A nanobody aimed at this site on a Pseudomonas PapB/FocB family fimbrial expression transcriptional regulator faces a mixed surface. A proline, a valine, a leucine and a histidine offer places to pack, while acidic and basic side chains lie close by. The binder has to cover the nonpolar parts without stranding charges that would otherwise be in water. All the structures and outcomes here come from a structural model, so they are plausible predictions that no experiment has checked.

The target sequence is: MSDSKRDLTPGRVDPEQLRRLIGFTGITGEKVIEALHSYFVLGEKQADICRKYGLKKSFVSRKIADINSLSIDIREIAPYYCDHESGS

The starting nanobody sequence is: QVQLVESGGGLVQPRGSLRLSCAASGFTIDKFIMSWYRQAPGKEREMVSTISTSGDTTNYSDSVKGRFTISRDNAKNTVYLHMNSLKPEDTAVYYCNALYKRGYPWGQGTQVTVSS

Predicted starting complex, target first:
């Protein structure tokens, strides 16, 4: 069990990391971007986020899944860009 | 033109306190999640604290939890970091940041030095 974590943990994501992930997507709406940060960075519950930003639960859930899927893809291609990993 | 200007840093004794300010211009912060980061010489920039648009939800890195408090004053377009019980390992340049899409603006930062 060398590296047990492959998905983003809500409330534990670095804001700069999330900003970069969103930047690789076509997501441009301010409300959905703030919703994603509220979920991944602040750890707020989806129900509260949907109510606060006036977003449908299915829409928010899909965008969360898109970000998680992208994070997995990036983790899998990262070795092709990292000749010498330091640390860990 | 979007700009973030950090201030309030300085030289302080261990166990001392400082209040950092981040003044935004060119946009209003009331619709943005705001964060503080810091970077010590030779280290990567790390998240310190993040605050929701309303201020109701805050998050802190484990290294500062219980000692630092993030707050915002949307009327003054300013975010604060109240730092208590400062330690030499808190020595760094402190930056605030607004959560935009791409190209988040970084300011010059404000230096905090805690004497050992």
């Amino acid at each position: 069990m060398s590296d047990s974590k492959r998905d983003l943990t809500p409330g534990r994501v670095d804001p700069e990391q999330l900003r970069r992930l969103i930047g690789f997507t076509g997501i441009t709406g301010e409300k959905v971007i703030e919703a994603l940060h509220s979920y991944f960075v602040l750890g707020e519950k989806q129900a509260d986020i949907c109510r606060k930003y006036g977003l449908k639960k299915s829409f928010v859930s899909r965008k969360i899944a898109d970000i998680n899927s992208l994070s997995i893809d990036i983790r899998e291609i990262a070795p092709y860009y990292c000749d010498h990993e330091s640390g860990s | 033109q979007v700009q973030l200007v950090e201030s309030g840093g300085g030289l302080v004794q261990p166990r001392g306190s400082l209040r950092l300010s981040c003044a935004a211009s060119g946009f209003t912060i009331d619709k943005f999640i705001m964060s503080w980061y810091r970077q010590a010489p030779g280290k990567e920039r790390e998240m310190v604290s993040t605050i929701s648009t309303s201020g109701d939800t805050t998050n802190y890195s484990d290294s500062v939890k219980g000692r630092f408090t993030i707050s915002r004053d949307n009327a003054k377009n300013t975010v604060y970091l109240h730092m208590n019980s400062l330690k030499p390992e808190d020595t760094a340049v402190y930056y605030c940041n607004a959560l935009y899409k791409r190209g988040y603006p970084w300011g010059q930062g404000t230096q905090v030095t805690v004497s050992s």

Residues are numbered sequentially along each chain, not by an antibody scheme. Mutations are always in the binder, and each design is built from and compared with the incumbent, the best design so far.

At the start, binder I33 in CDR1 rests against target H37 and L42. In CDR2, T50 meets target V41 and L42, T57 reaches L42 and E44, and N59 hydrogen-bonds to the target backbone. L99 in CDR3 lies against target P15 and H37. From the framework, M47 touches target P15, and Y37 engages D14, P15 and E16.

What does K31→N/K101→S do to the starting design? Computed binding goes down. K31 in CDR1 only grazes target E34, and K101 in CDR3 only grazes target R19, yet without these lysines the model cannot place the binder reliably. Such faint contacts do not explain the loss.

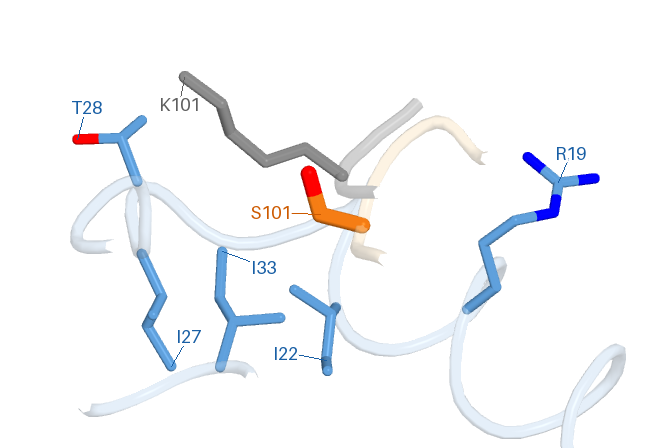
K101→S is shown near target R19, T28 and I33, with the old side chain gray, the new one orange and target residues blue, as in all the close-ups. The close-ups each come from a single predicted structure, whose polar contacts are dashed; the text counts only contacts that most of the models share.

How does I33→R/R102→H fare? It is a poorer predicted binder, with no dependable pose. Binder I33 sits against target H37 and L42, whereas R102 in CDR3 hardly reaches target R19. Putting a charge against leucine is a plausible cost, though the two mutations cannot be separated.

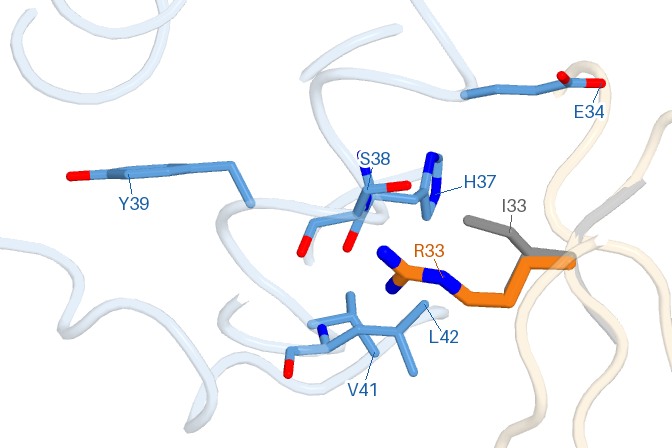
I33→R is laid onto the earlier design's pose, beside target E34, H37, S38 and L42.

What follows from T50→I/G103→D? Computed binding falls, and the binder's position becomes uncertain. Isoleucine might seem a natural partner for target V41 and L42, but it is larger than the threonine that fits there and may crowd them. The aspartate, replacing a CDR3 glycine that skims target R19, could also restrict the loop.

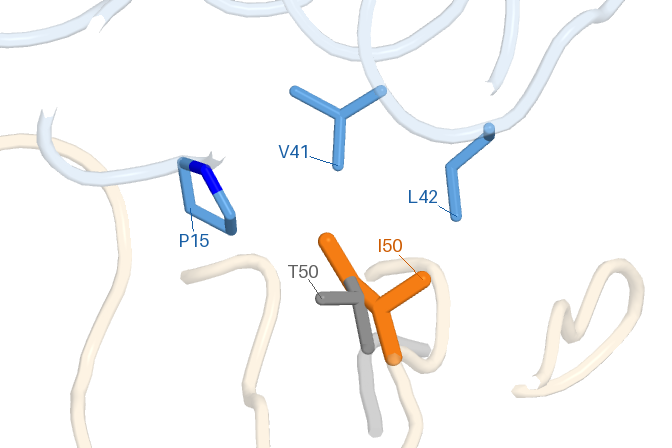
T50→I is shown with target P15, V41 and L42.

What happens with T50→L/N59→I, both in CDR2? The result is a poorer predicted binder that settles into no trustworthy pose. Leucine again adds bulk where T50 meets target V41 and L42. Binder N59 hydrogen-bonds to the backbone of target G11 and V41, which an isoleucine side chain cannot do. Either change could be responsible.

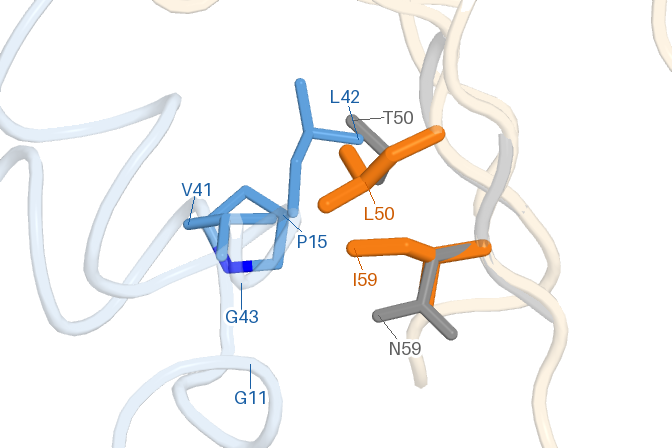
T50→L/N59→I is overlaid on the earlier design's pose, with target G11, P15, V41 and L42.

Where does I33→V/T53→R lead? Computed binding drops, and the model is unsure how the chains meet. Valine offers less surface than isoleucine to target H37 and L42, which may loosen the packing. T53 in CDR2 has no lasting contact to lose, but the much larger arginine could matter too.

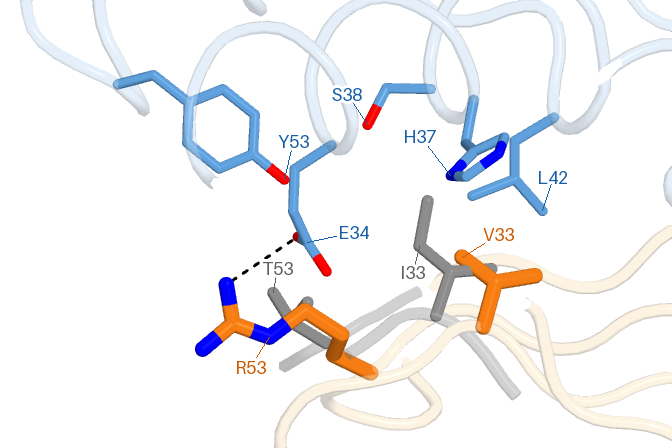
I33→V/T53→R is shown among target E34, H37, S38, L42 and Y53.

What is the effect of K101→S/R102→L in CDR3? This design is a poorer predicted binder and lacks a reliable placement. Both original residues just brush target R19, so removing their positive charges might be expected to ease repulsion. No such benefit appears, and the contacts leave the reason open.

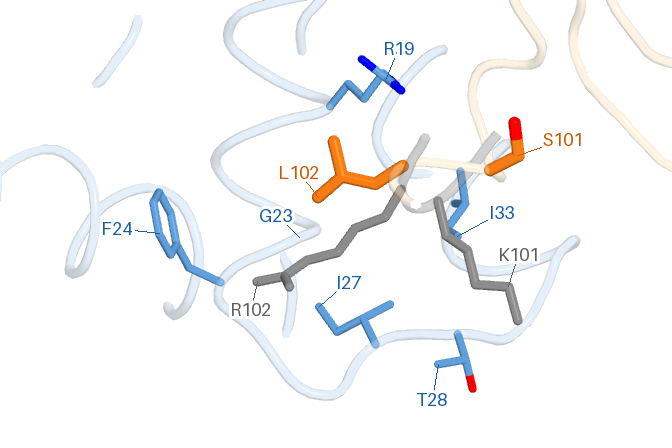
K101→S/R102→L is shown near target R19, F24, I27 and T28.

How does K31→M/K101→R compare? Computed binding goes down, with no well-defined complex. Methionine removes a positive charge at the edge of target E34, while arginine keeps one near target R19. Losing a weak attraction to E34 would fit both substitutions at binder position 31, but neither is tested alone.

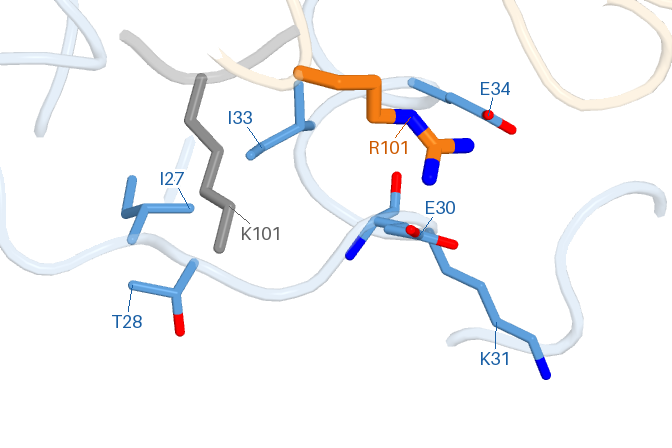
K101→R is placed on the earlier design's pose, near target T28, E30, I33 and E34.

What comes of I33→F/L99→Q? Computed binding rises sharply, and this design becomes the incumbent. Binder F33 keeps the contacts with target H37 and L42 and extends to E34 and S38, suggesting that a broad, nonpolar ring covers this helical face well. Q99 holds target P15 but lets go of H37, and binder Y37 stops packing against target E16. The added contacts point to phenylalanine, although the gain belongs to the pair.

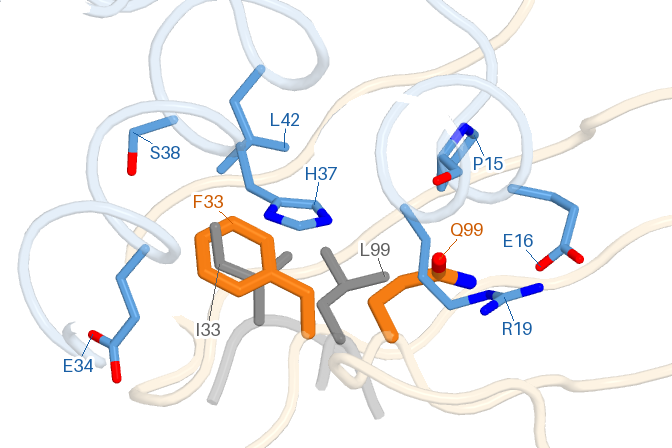
I33→F/L99→Q is shown with target P15, E34, H37, S38 and L42.

What does T57→S/R102→K change? It gives a better predicted binder, and both mutations are carried forward. Serine keeps the hydrogen bond to target E44 while giving up threonine's packing on L42 and E44, so the hydroxyl seems to matter more than the methyl group. K102, like the arginine, scarcely touches target R19. Elsewhere, binder Y100 comes to rest on target E30, so a small shift in CDR3 may contribute.

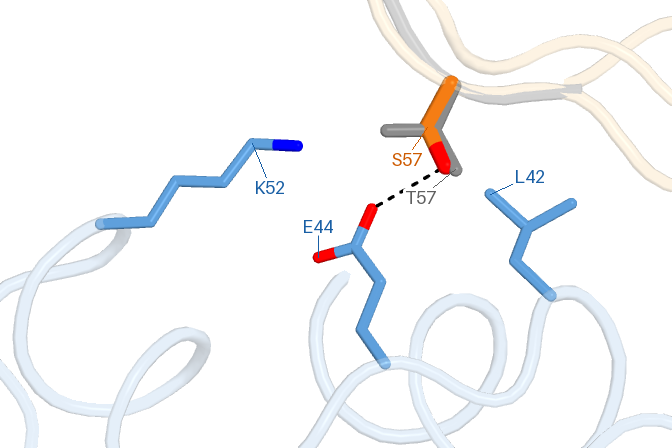
T57→S is shown beside target L42, E44 and K52.

How does the incumbent respond to D56→E/G103→P? Computed binding declines. In CDR2, E56 repeats what aspartate does, forming a salt bridge with target K52 while lying near the like-charged E44. P103 adds packing against target R19. The contacts alone do not account for the decline, though proline may constrain CDR3 unfavorably.

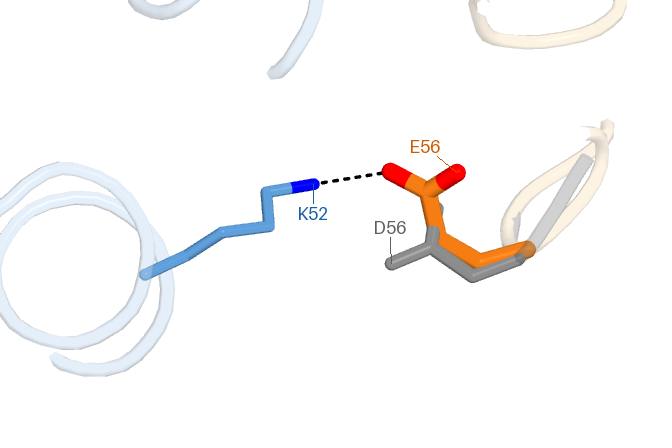
D56→E is shown with target K52.

What results from S52→D/Q99→I? Computed binding goes up, making this the new incumbent. I99 keeps target P15 and regains H37, as suits a nonpolar side chain between two rings. In CDR2, S52 only skims target L42, whereas D52 forms a salt bridge with target K52, at the price of sitting near E44. Binder D56 loses those same interactions, so the bridge moves and none is added. Restored packing is an appealing explanation, but it is not isolated.

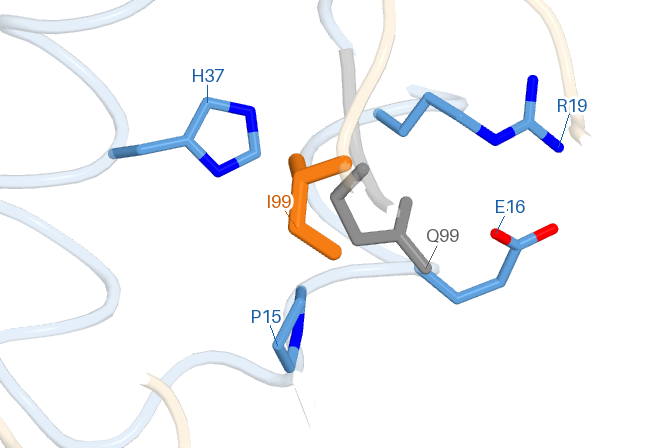
Q99→I is shown with target P15, E16, R19 and H37.

What does T53→N/G103→Q bring? Computed binding stays about level, and the incumbent remains. Binder N53 turns a glancing contact with target E34 into a hydrogen bond, while Q103 stays as marginal to target R19 as glycine is. A new hydrogen bond may gain little when it merely replaces one to water.

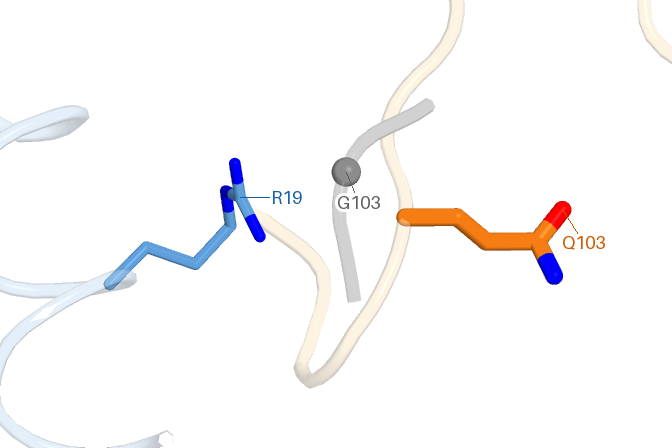
G103→Q is shown next to target R19.

How does F33→Y/N59→R turn out? It is a much poorer predicted binder. Y33 keeps target H37 and L42 and hydrogen-bonds to S38, but loses the packing on E34. R59 retains the backbone bonds to target G11 and V41, adds bonds to the backbone of R12 and V13, and lies along G11, R12 and V41. However, binder positions 50 and 59 both lose contact with target L42. The extra polar contacts may be a poor trade for that packing, especially with an arginine brought alongside target R12.

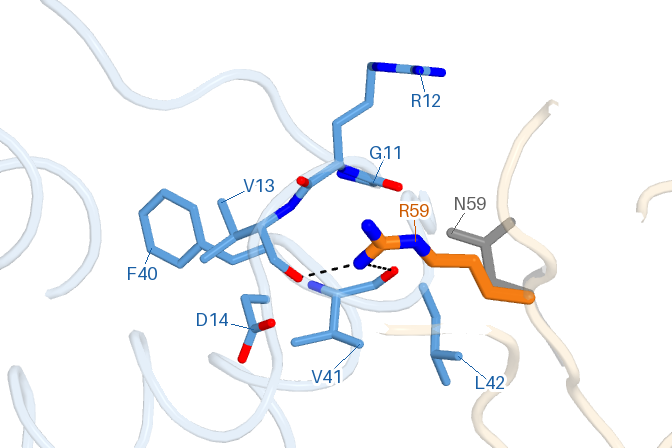
N59→R is shown with target G11, R12, V13, V41 and L42.

What happens with T50→Y/D52→T? Computed binding plunges, and no credible pose remains. Tyrosine puts a large ring where threonine fits against target V41 and L42, and T52 cannot form the salt bridge to target K52. Crowding at binder position 50 would agree with the isoleucine and leucine designs, though each includes another mutation.

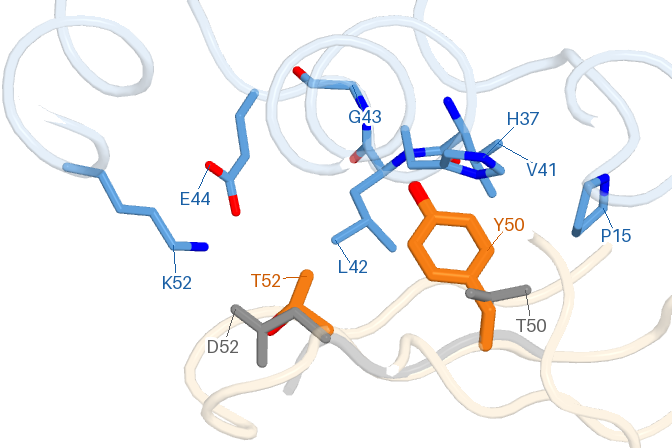
T50→Y/D52→T is laid onto the earlier design's pose, with target V41, L42, E44 and K52.

What does F33→Y/D52→F do? It makes a far poorer predicted binder, whose position the model cannot settle. Tyrosine adds a hydroxyl to the ring that covers target E34, H37 and L42. Phenylalanine replaces a salt-bridging aspartate with nonpolar bulk beside charged target E44 and K52. Both designs with Y33 fall steeply, which casts suspicion on the hydroxyl without proving it responsible.

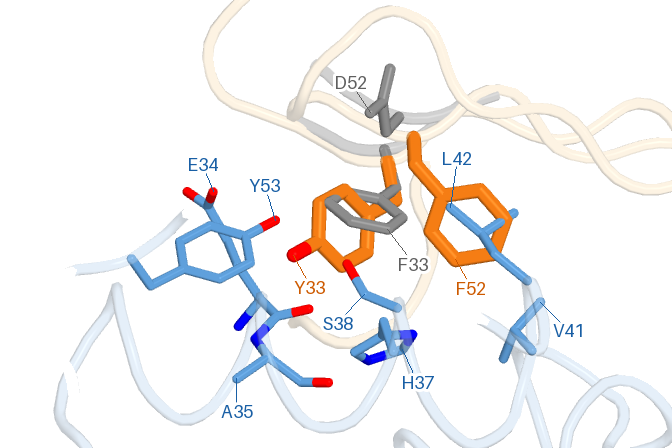
F33→Y/D52→F is overlaid on the earlier design's pose, near target E34, H37, S38 and L42.

How does S57→R/Y100→E perform? Computed binding goes down. R57 replaces serine's hydrogen bond to target E44 with a salt bridge and packing. E100 in CDR3 stays at the fringe of target R19, as tyrosine does, and the backbone of binder K101 gains a hydrogen bond to R19. These contacts look favorable and do not explain the result. Immobilizing a long arginine or losing the aromatic ring may carry a cost.

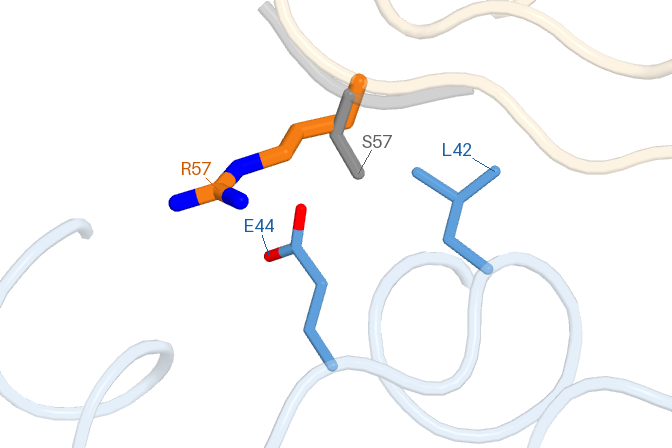
S57→R is shown beside target L42 and E44.

What is the outcome of D52→N/K101→R? Computed binding is essentially unchanged, so the incumbent stays. N52 only brushes target L42, E44 and K52, shedding both the salt bridge and the nearby repulsion, which may roughly cancel. Binder K101, by now resting on target T28 and I33, gives way to an arginine that hydrogen-bonds to the backbone of T28 and, through its own backbone, to R19. Arginine is thus tolerated here, although it is part of an earlier design that loses ground.

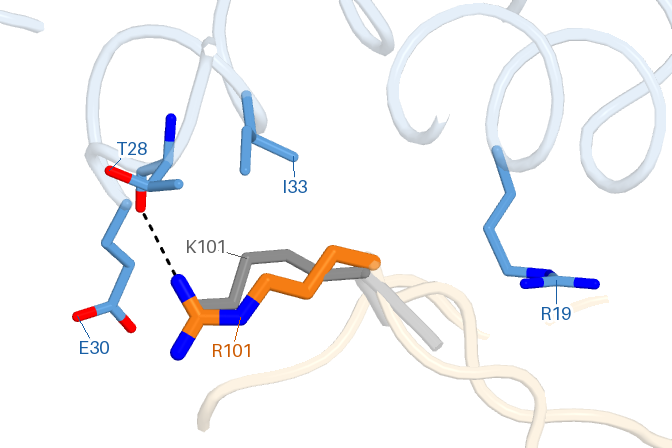
K101→R is shown with target R19, T28, E30 and I33.

The best design overall carries I33→F/S52→D/T57→S/L99→I/R102→K. It is a far better predicted binder than the start, and its interface is modelled with confidence.

Its sequence is: QVQLVESGGGLVQPRGSLRLSCAASGFTIDKFFMSWYRQAPGKEREMVSTIDTSGDSTNYSDSVKGRFTISRDNAKNTVYLHMNSLKPEDTAVYYCNAIYKKGYPWGQGTQVTVSS

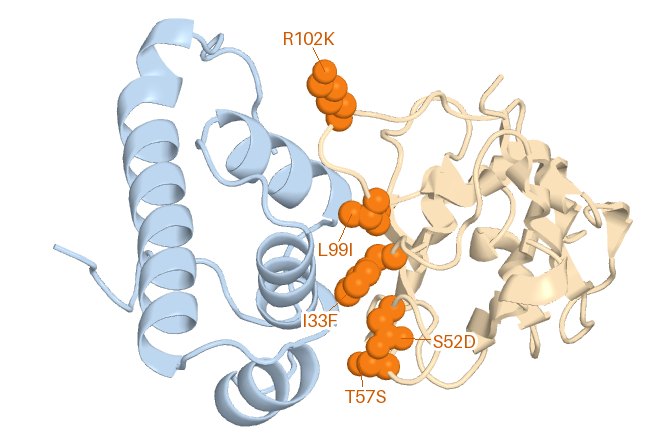
The whole final complex is shown with the target pale blue, the binder pale orange and the side chains that differ from the start as orange spheres.

Because every design changes two residues, the preferences at single positions are inferences. The predictions favor a binder that covers the target's nonpolar patch closely: phenylalanine at position 33 over target E34, H37 and L42, a small threonine at 50 against V41 and L42, and an aliphatic residue such as isoleucine at 99 across P15 and H37. Framework Y37 and M47, never varied, complete the contact around target P15, and binder D62 forms a salt bridge with target R12.

Around that patch, they favor compact polar side chains in the binder: N59 for the backbone of target G11 and V41, S57 for E44, and aspartate or asparagine at 52 near target K52. A long basic residue at 101 suits the region around target T28. They disfavor designs with extra bulk at 50, valine, arginine or tyrosine at 33, arginine at 57 or 59, or isoleucine at 59. Added hydrogen bonds and salt bridges do not by themselves raise computed binding, so the packing on target P15, H37 and L42 is the first thing to preserve.